The target is the beta subunit of a bacterial aromatic-ring-hydroxylating dioxygenase.

Target sequence: MDDITLRHELQDLENRYIRAIDDDRLEDWPDFFTDDATYEILPRENVRAGRPAGVMHCFGRAMMRDRIVSLRKANIFEAQTYRHFVSGLEIVSQSSDRVSTRSNYLVIRTLSGLDAEVFQVGSYEDEVVRTPDGWRYATKRAIFENARVKTLLVIPV

Starting minibinder sequence: NEEEEEENRRRKKEAIEYLRKVFEEYADSEEFKELLEFVENFFELPPEKQNPFMVHDKVSQLATQFGFTQDEIKKIMKKLMKIFGLS

This is the structural model for those sequences.
């Protein structure tokens, strides 16, 4: 696959991913991942220090589905809207069926009746694999740079 | 209803027993005592506010802090999913 086509397909995957979240189609979120994928939200300082501690760890698509089901059954968050802005997709390395990428992300959150605010800013560091059904994330690491993250992370980033 | 309250009590007992086993080596730590208090309070919430991943996230964070491997944490998370009636 040539570099232009590869970059387009990976950008399309990322654009569909963030749109699903922003449009509150969270039931689609696990389908962006492989069956055994991992998803993590990690502070940059821990990643830089080689510390594994994060604020969210999902192991496998089944756990991701359970998280969304639980969120729909037990509404513990305020009405809110997310808006993702992503940029700077970089192909870090590639093999025949696996690509390592990184990109910038910014999530603006608007609580009902309040001004929009920066919720998270950081970098996605992803491992993406080609499957018969298209590209899927095998690993997605949302590495945030904000000094403080609210402890109740309900909606994935 | 009474059936849901009985299930809630069973899950609470099973979760606490499991967590005491998992963190046996840290039973006297302040962090584990705080986790148990969080879990006790979780089961007192109204059912519509009992999102099991509040517990899962706290347990994952503590296990990571105590130096558990990712494989150990994965096993713990899968067991908690079963206790809460998830996949």
């Amino acid at each position: 696959m040539d570099d232009i086509t590869l970059r387009h397909e990976l950008q399309d995957l990322e654009n569909r991913y963030i749109r699903a979240i922003d449009d509150d189609r969270l039931e689609d979120w696990p389908d962006f991942f492989t069956d055994d994928a991992t998803y993590e939200i990690l502070p940059r300082e821990n990643v830089r220090a080689g510390r594994p501690a994060g604020v969210m760890h999902c192991f496998g698509r089944a756990m991701m589905r359970d998280r969304i089901v639980s969120l729909r059954k037990a509404n513990i968050f305020e009405a809110q809207t997310y808006r993702h802005f992503v940029s700077g997709l970089e192909i870090v390395s590639q093999s025949s069926d696996r690509v390592s990428t990184r990109s910038n992300y910014l999530v603006i959150r608007t609580l009902s009746g309040l001004d929009a605010e920066v919720f998270q800013v950081g970098s996605y560091e992803d491992e993406v694999v080609r499957t018969p059904d298209g590209w899927r994330y095998a690993t997605k690491r949302a590495i945030f740079e904000n000094a403080r993250v609210k402890t109740l992370l309900v909606i994935p980033v | 209803n009474e059936e849901e309250e009985e299930e809630n009590r069973r899950r609470k007992k099973e979760a606490i027993e499991y967590l005491r086993k998992v963190f046996e080596e840290y039973a006297d730590s302040e962090e584990f005592k705080e986790l148990l208090e969080f879990v006790e309070n979780f089961f007192e919430l109204p059912p519509e506010k009992q999102n099991p991943f509040m517990v899962h996230d706290k347990v994952s964070q503590l296990a990571t802090q105590f130096g558990f491997t990712q494989d150990e944490i994965k096993k713990i998370m899968k067991k908690l999913m079963k206790i809460f009636g998830l996949s």

All structures and binding effects described here come from computation, not from measurement.

Q: In the starting binder, loop residue N51 lies against the target's S70 and I76, while T64 on helix 3 meets the target's P52 and A53. What do N51W and T64I do together?

A: The pair is predicted to diminish binding and is dropped. W51 adds target A74 to its contacts, and I64 touches target P52, H57 and F59. The binder shifts, however, and its F53 stops packing against target M63 and D66. The bulky tryptophan or the branched isoleucine may force this movement.

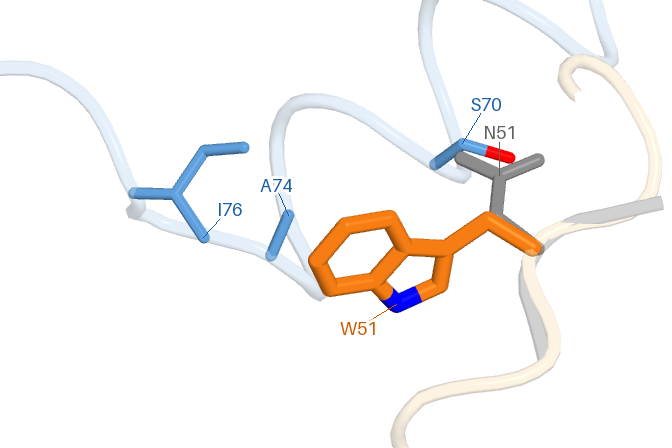
N51W near target S70, A74 and I76, with the old binder overlaid on the new pose, the old side chain gray, the new one orange and target residues blue. In every panel, a dashed line is a polar contact in that particular model; the discussion ignores those that don't recur across predictions.

Q: The binder's Q61, on helix 3, hydrogen-bonds to the backbone of target V55, and its loop residue L86 rests on target D66. How does a mutant with Q61A and L86K fare?

A: It comes out behind in the prediction. A61 only grazes target G54. K86 forms a hydrogen bond to target S70 but sits close to target K73, another positive charge. Either that repulsion or the missing glutamine bond could be responsible.

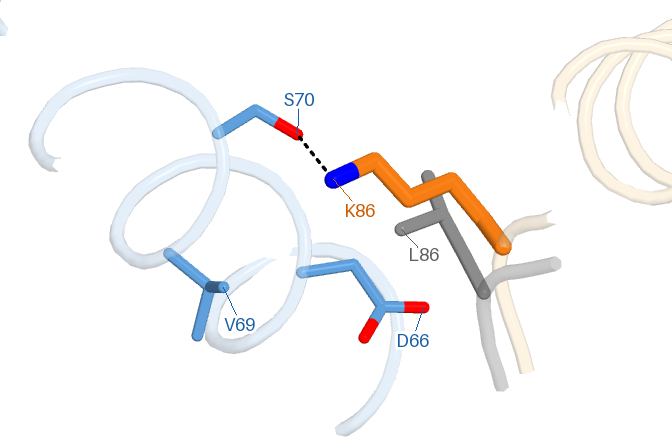
L86K beside target D66, V69 and S70.

Q: What happens with Q61A alone, replacing the glutamine that bonds to the backbone of target V55?

A: The modelled interaction gets weaker, so the starting design remains the parent sequence. A61 has no lasting contact, and binder M77 loses target F59. In this setting, alanine apparently gives up a hydrogen bond and gets nothing in return.

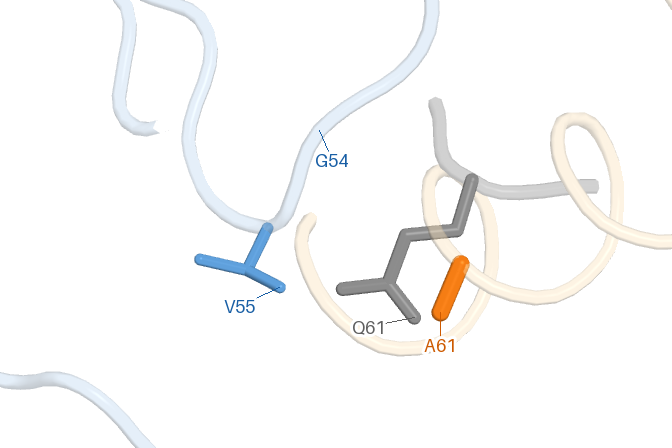
Q61A beside target G54 and V55.

Q: Binder T64 sits against the target's loop residues P52 and A53. What is the effect of T64L?

A: This is a predicted gain, and the mutant becomes the parent sequence. L64 keeps those contacts and reaches H57 on a target strand. Binder S60 now meets that histidine too, while binder H56 bonds to its backbone and touches target M63. The longer, nonpolar leucine seems to seat helix 3 better, outweighing lost helix 4 contacts such as the bond from binder Q70 to target E40.

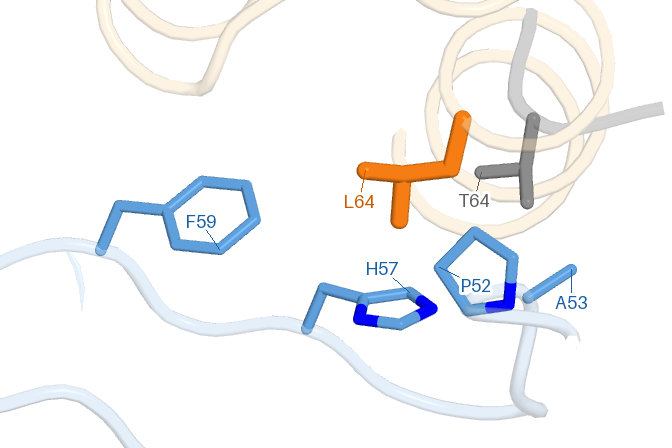
T64L with target P52, A53, H57 and F59.

Q: On the binder's helix 3, M54 now touches target I76 and L152, and Q61 bonds to the backbone of target G54. What follows from combining M54I and Q61A?

A: The combination is predicted to boost binding, and both mutations join T64L in the parent sequence. I54 nestles against the target's hydrophobic L152 and V154, and A61 against target A53. Binder D57 gains contact with target V55 and a hydrogen bond to the backbone of target H57. Alanine may let the helix settle closer once L64 or I54 is present, but Q61A alone was a predicted loss earlier, so M54I could also account for the gain.

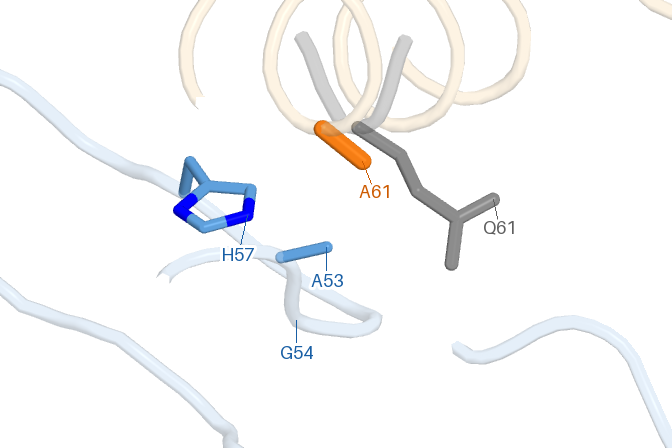
Q61A with target A53, G54 and H57.

Q: Binder D57, on helix 3, touches target V55 and M56, bonds to the backbone of target H57 and forms a salt bridge with target R67. How does D57E compare?

A: The predicted loss is large, and aspartate stays. E57 keeps the same partners, but the binder moves. Its E48 loses a backbone hydrogen bond with target N75, and its F53 trades target M63 and D66 for L71 and V154. Making room for glutamate's extra methylene probably displaces the rest of the interface.

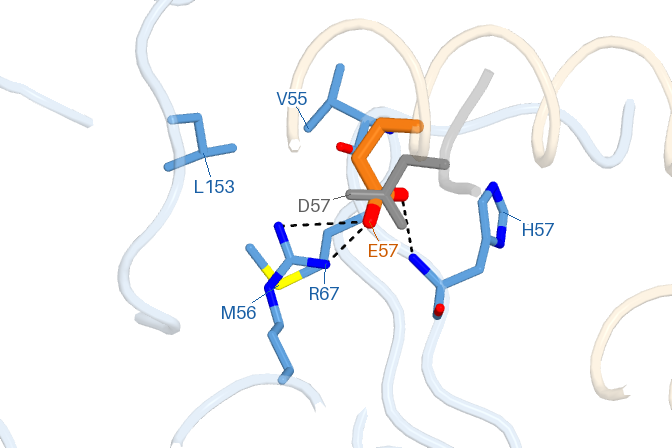
D57E among target V55, M56, H57, R67 and L153.

Q: The binder's S60, on helix 3, lies against target H57, and its I73, on helix 4, against target F59. What do S60L and I73F bring?

A: The mutant falls far behind in the prediction. L60 touches target H57 and F59, but F73 finds no stable partner, and binder H56 and D57 lose their bonds to the backbone of target H57. Leucine may wedge helix 3 away from the strand, although the phenylalanine could share the blame.

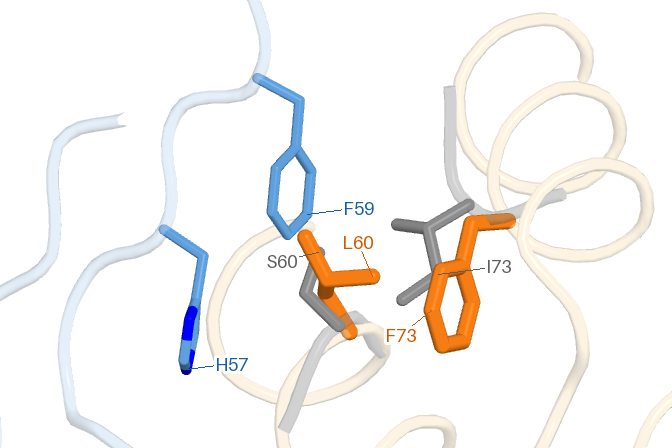
S60L and I73F near target H57 and F59.

Q: Neither K58 nor F66, both on the binder's helix 3, holds a contact with the target. What about K58A with F66K?

A: Predicted binding is essentially unchanged, and the parent sequence is kept. The new residues also stay clear of the target, which likely explains why moving a positive charge matters so little here.

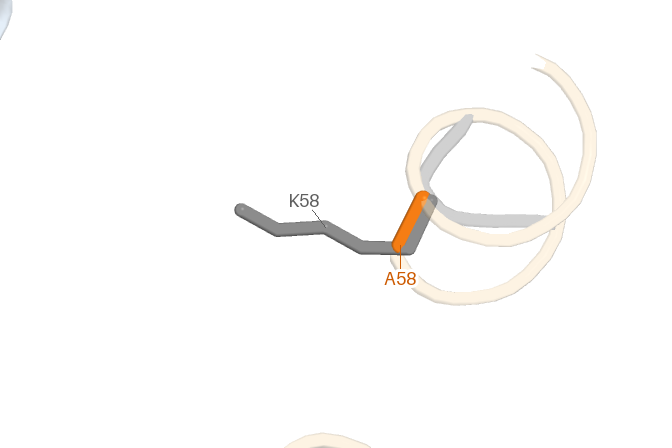
K58A, with no target residue near enough to draw.

Q: The binder's loop residue K49 leans on target F77, and its A61 on target A53. How does K49E fare together with A61Q?

A: The modelled interaction gets much weaker, and neither mutation is kept. E49 merely brushes target I76, Q61 skims target A53, G54 and H57, and binder D57 loses its bond to the target backbone. Glutamine may no longer fit this arrangement, or the lysine's contact with the aromatic ring may be missed. This mutant cannot separate the two.

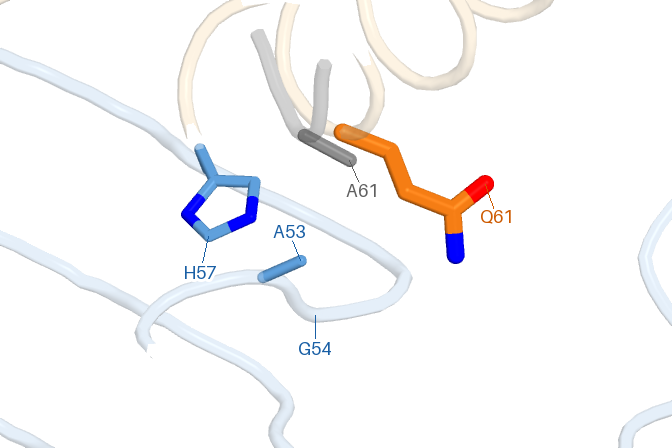
A61Q beside target A53, G54 and H57.

Q: Binder Q70, on helix 4, now contacts target F59. What does Q70N do?

A: The prediction is about level, so Q70 stays. N70 still meets target F59, and binder H56 picks up a contact with the same ring. The shorter amide appears to serve equally well.

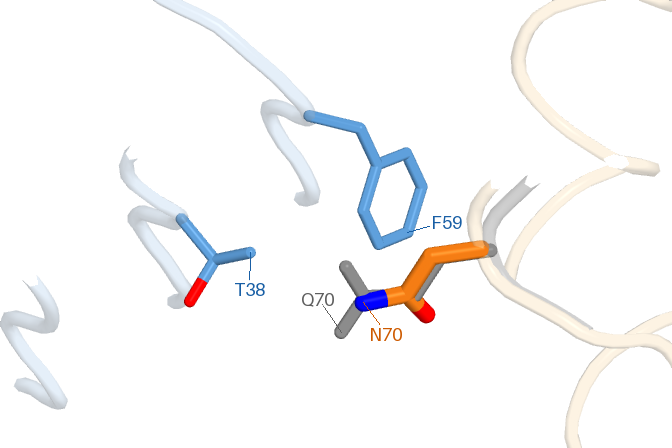
Q70N near target T38 and F59.

Q: Binder L64 lies against target P52 and H57. What is the result of L64S?

A: It is predicted to diminish binding, and leucine is retained. S64 touches target A53 instead. Binder N51 and I54 gain contact with target I76, but binder E48 and H56 lose their hydrogen bonds to the target backbone. Small, polar serine probably cannot brace this end of the helix as leucine does.

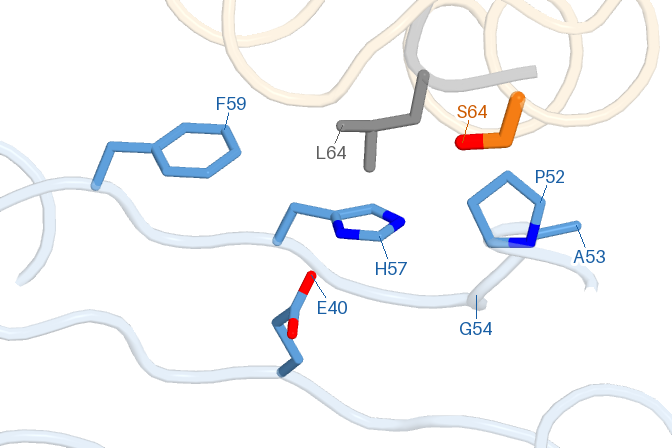
L64S with target E40, P52, A53, G54, H57 and F59.

Q: The binder's loop residue P47 has no regular partner on the target, while its Q70 touches target F59. What happens with P47I and Q70T?

A: There is no clear predicted change, and the parent sequence stands. I47 stays off the target and T70 keeps the contact with target F59, suggesting that this contact does not depend on a particular polar side chain.

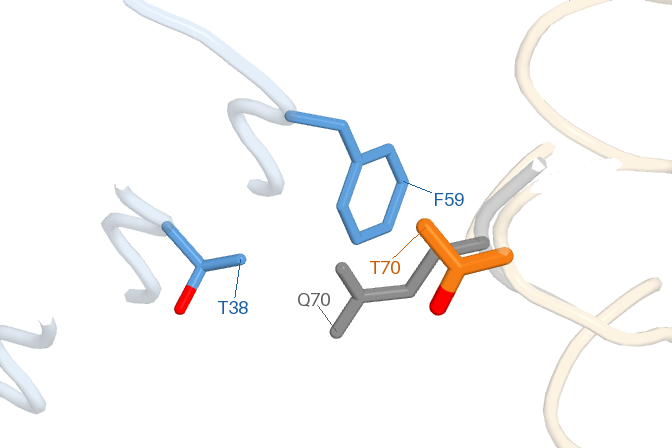
Q70T near target T38 and F59.

Q: On the binder's helix 3, P52 lightly brushes target S70 and A61 sits against target A53. How do P52T and A61D turn out?

A: They bring a large predicted loss and are discarded. The binder can no longer be placed reliably, so there are no new contacts to interpret. Aspartate may put a charge in a tight space, or losing proline may disturb the start of the helix, but both ideas are conjecture.

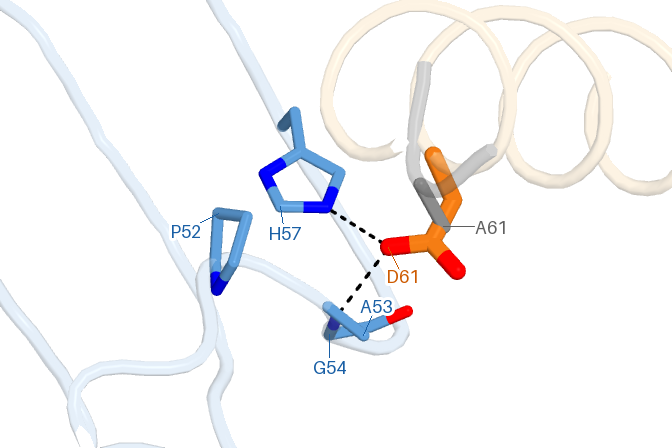
A61D with target P52, A53, G54 and H57.

Q: Binder E7, on helix 1, makes no sustained contact with the target. What is the effect of E7L?

A: Modelled binding stays about the same, and the mutation is not adopted. L7 does not engage the target either, so its added hydrophobic surface presumably goes unused.

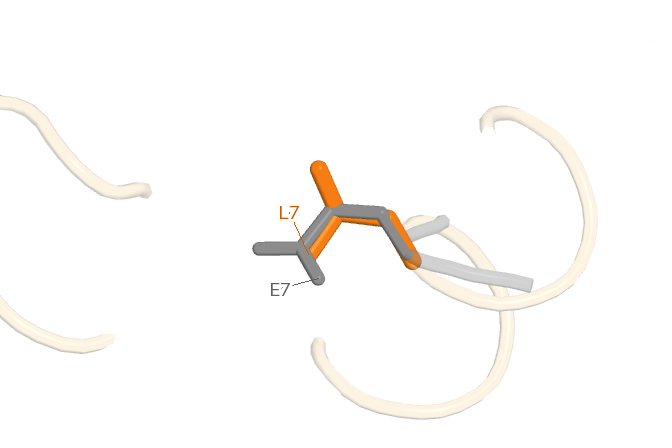
E7L, with no target residue within drawing range.

Q: Binder E24 sits in a loop without a steady target partner. What does E24A do?

A: The mutant roughly ties with the parent sequence in the prediction and is left aside. A24 also lacks a partner, so this negative charge seems to matter little to the interface.

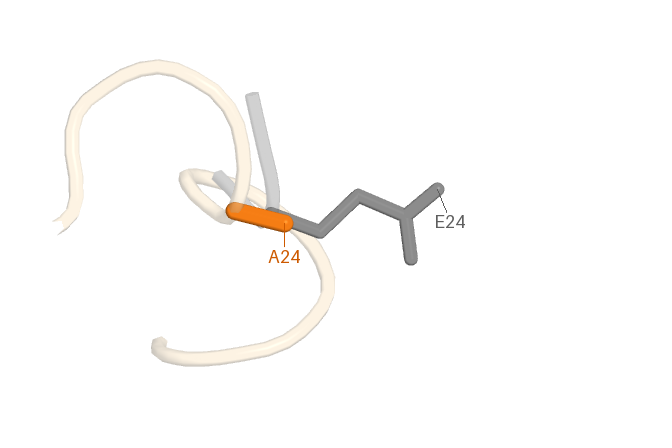
E24A, with no target residue close enough to show.

Q: The binder's loop residue L86 now only grazes target S70 and K73. How does L86G compare?

A: The predicted effect is about neutral, and L86 stays. G86 has no persistent contact, which suggests that the leucine's light touch contributes little.

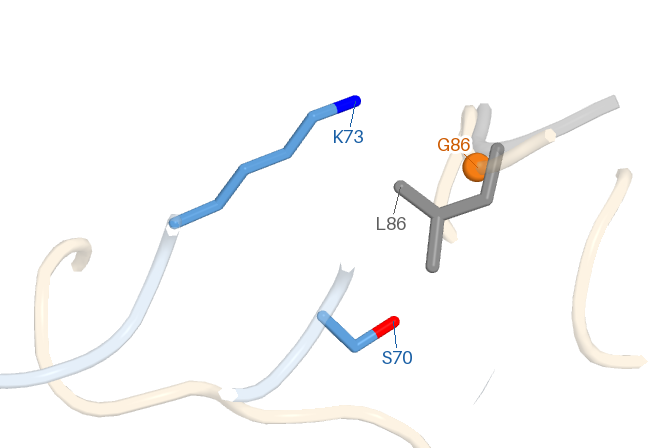
L86G near target S70 and K73.

The best design overall carries M54I, Q61A and T64L. It comes out far ahead of the starting design in the prediction, with a confidently modelled interface.

Final sequence: NEEEEEENRRRKKEAIEYLRKVFEEYADSEEFKELLEFVENFFELPPEKQNPFIVHDKVSALALQFGFTQDEIKKIMKKLMKIFGLS

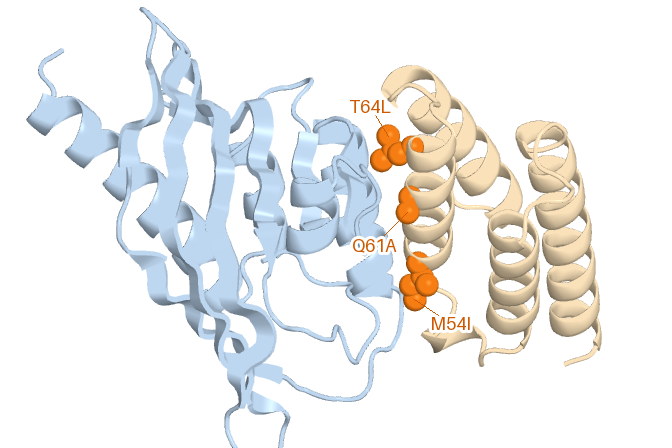
The whole final complex, with the target pale blue, the binder pale orange and the side chains from M54I, Q61A and T64L as orange spheres.

The predictions favor a binder whose helix 3 fits closely along the target strand from V55 to F59. At its center, binder H56 and D57 hydrogen-bond to the backbone of target H57, and D57 pairs with target R67, a role in which aspartate does far better than glutamate. Binder position 64 favors leucine over threonine or serine, reaching target P52 and H57. The best design also has hydrophobic I54 against target L152 and V154, and small residues at binder positions 60 and 61. Support for those choices comes from paired mutations, and alanine at 61 is unfavorable in the starting design.

Around this core, the binder's aromatic F53 covers target M63, D66, R67 and S70, and its E48 and K49 meet target N75 and F77. On helix 4, binder Q70, I73 and K74 gather around target F59, while binder M77 touches target M63. Binder position 70 also accepts asparagine or threonine, and the mutations away from the interface bring no predicted benefit. The predictions argue against lengthening the acid at binder position 57 or putting a small polar residue at 64. More tentatively, they discourage bulk at binder position 60, a large or charged residue at 61 once I54 and L64 are in place, and a positive charge beside target K73.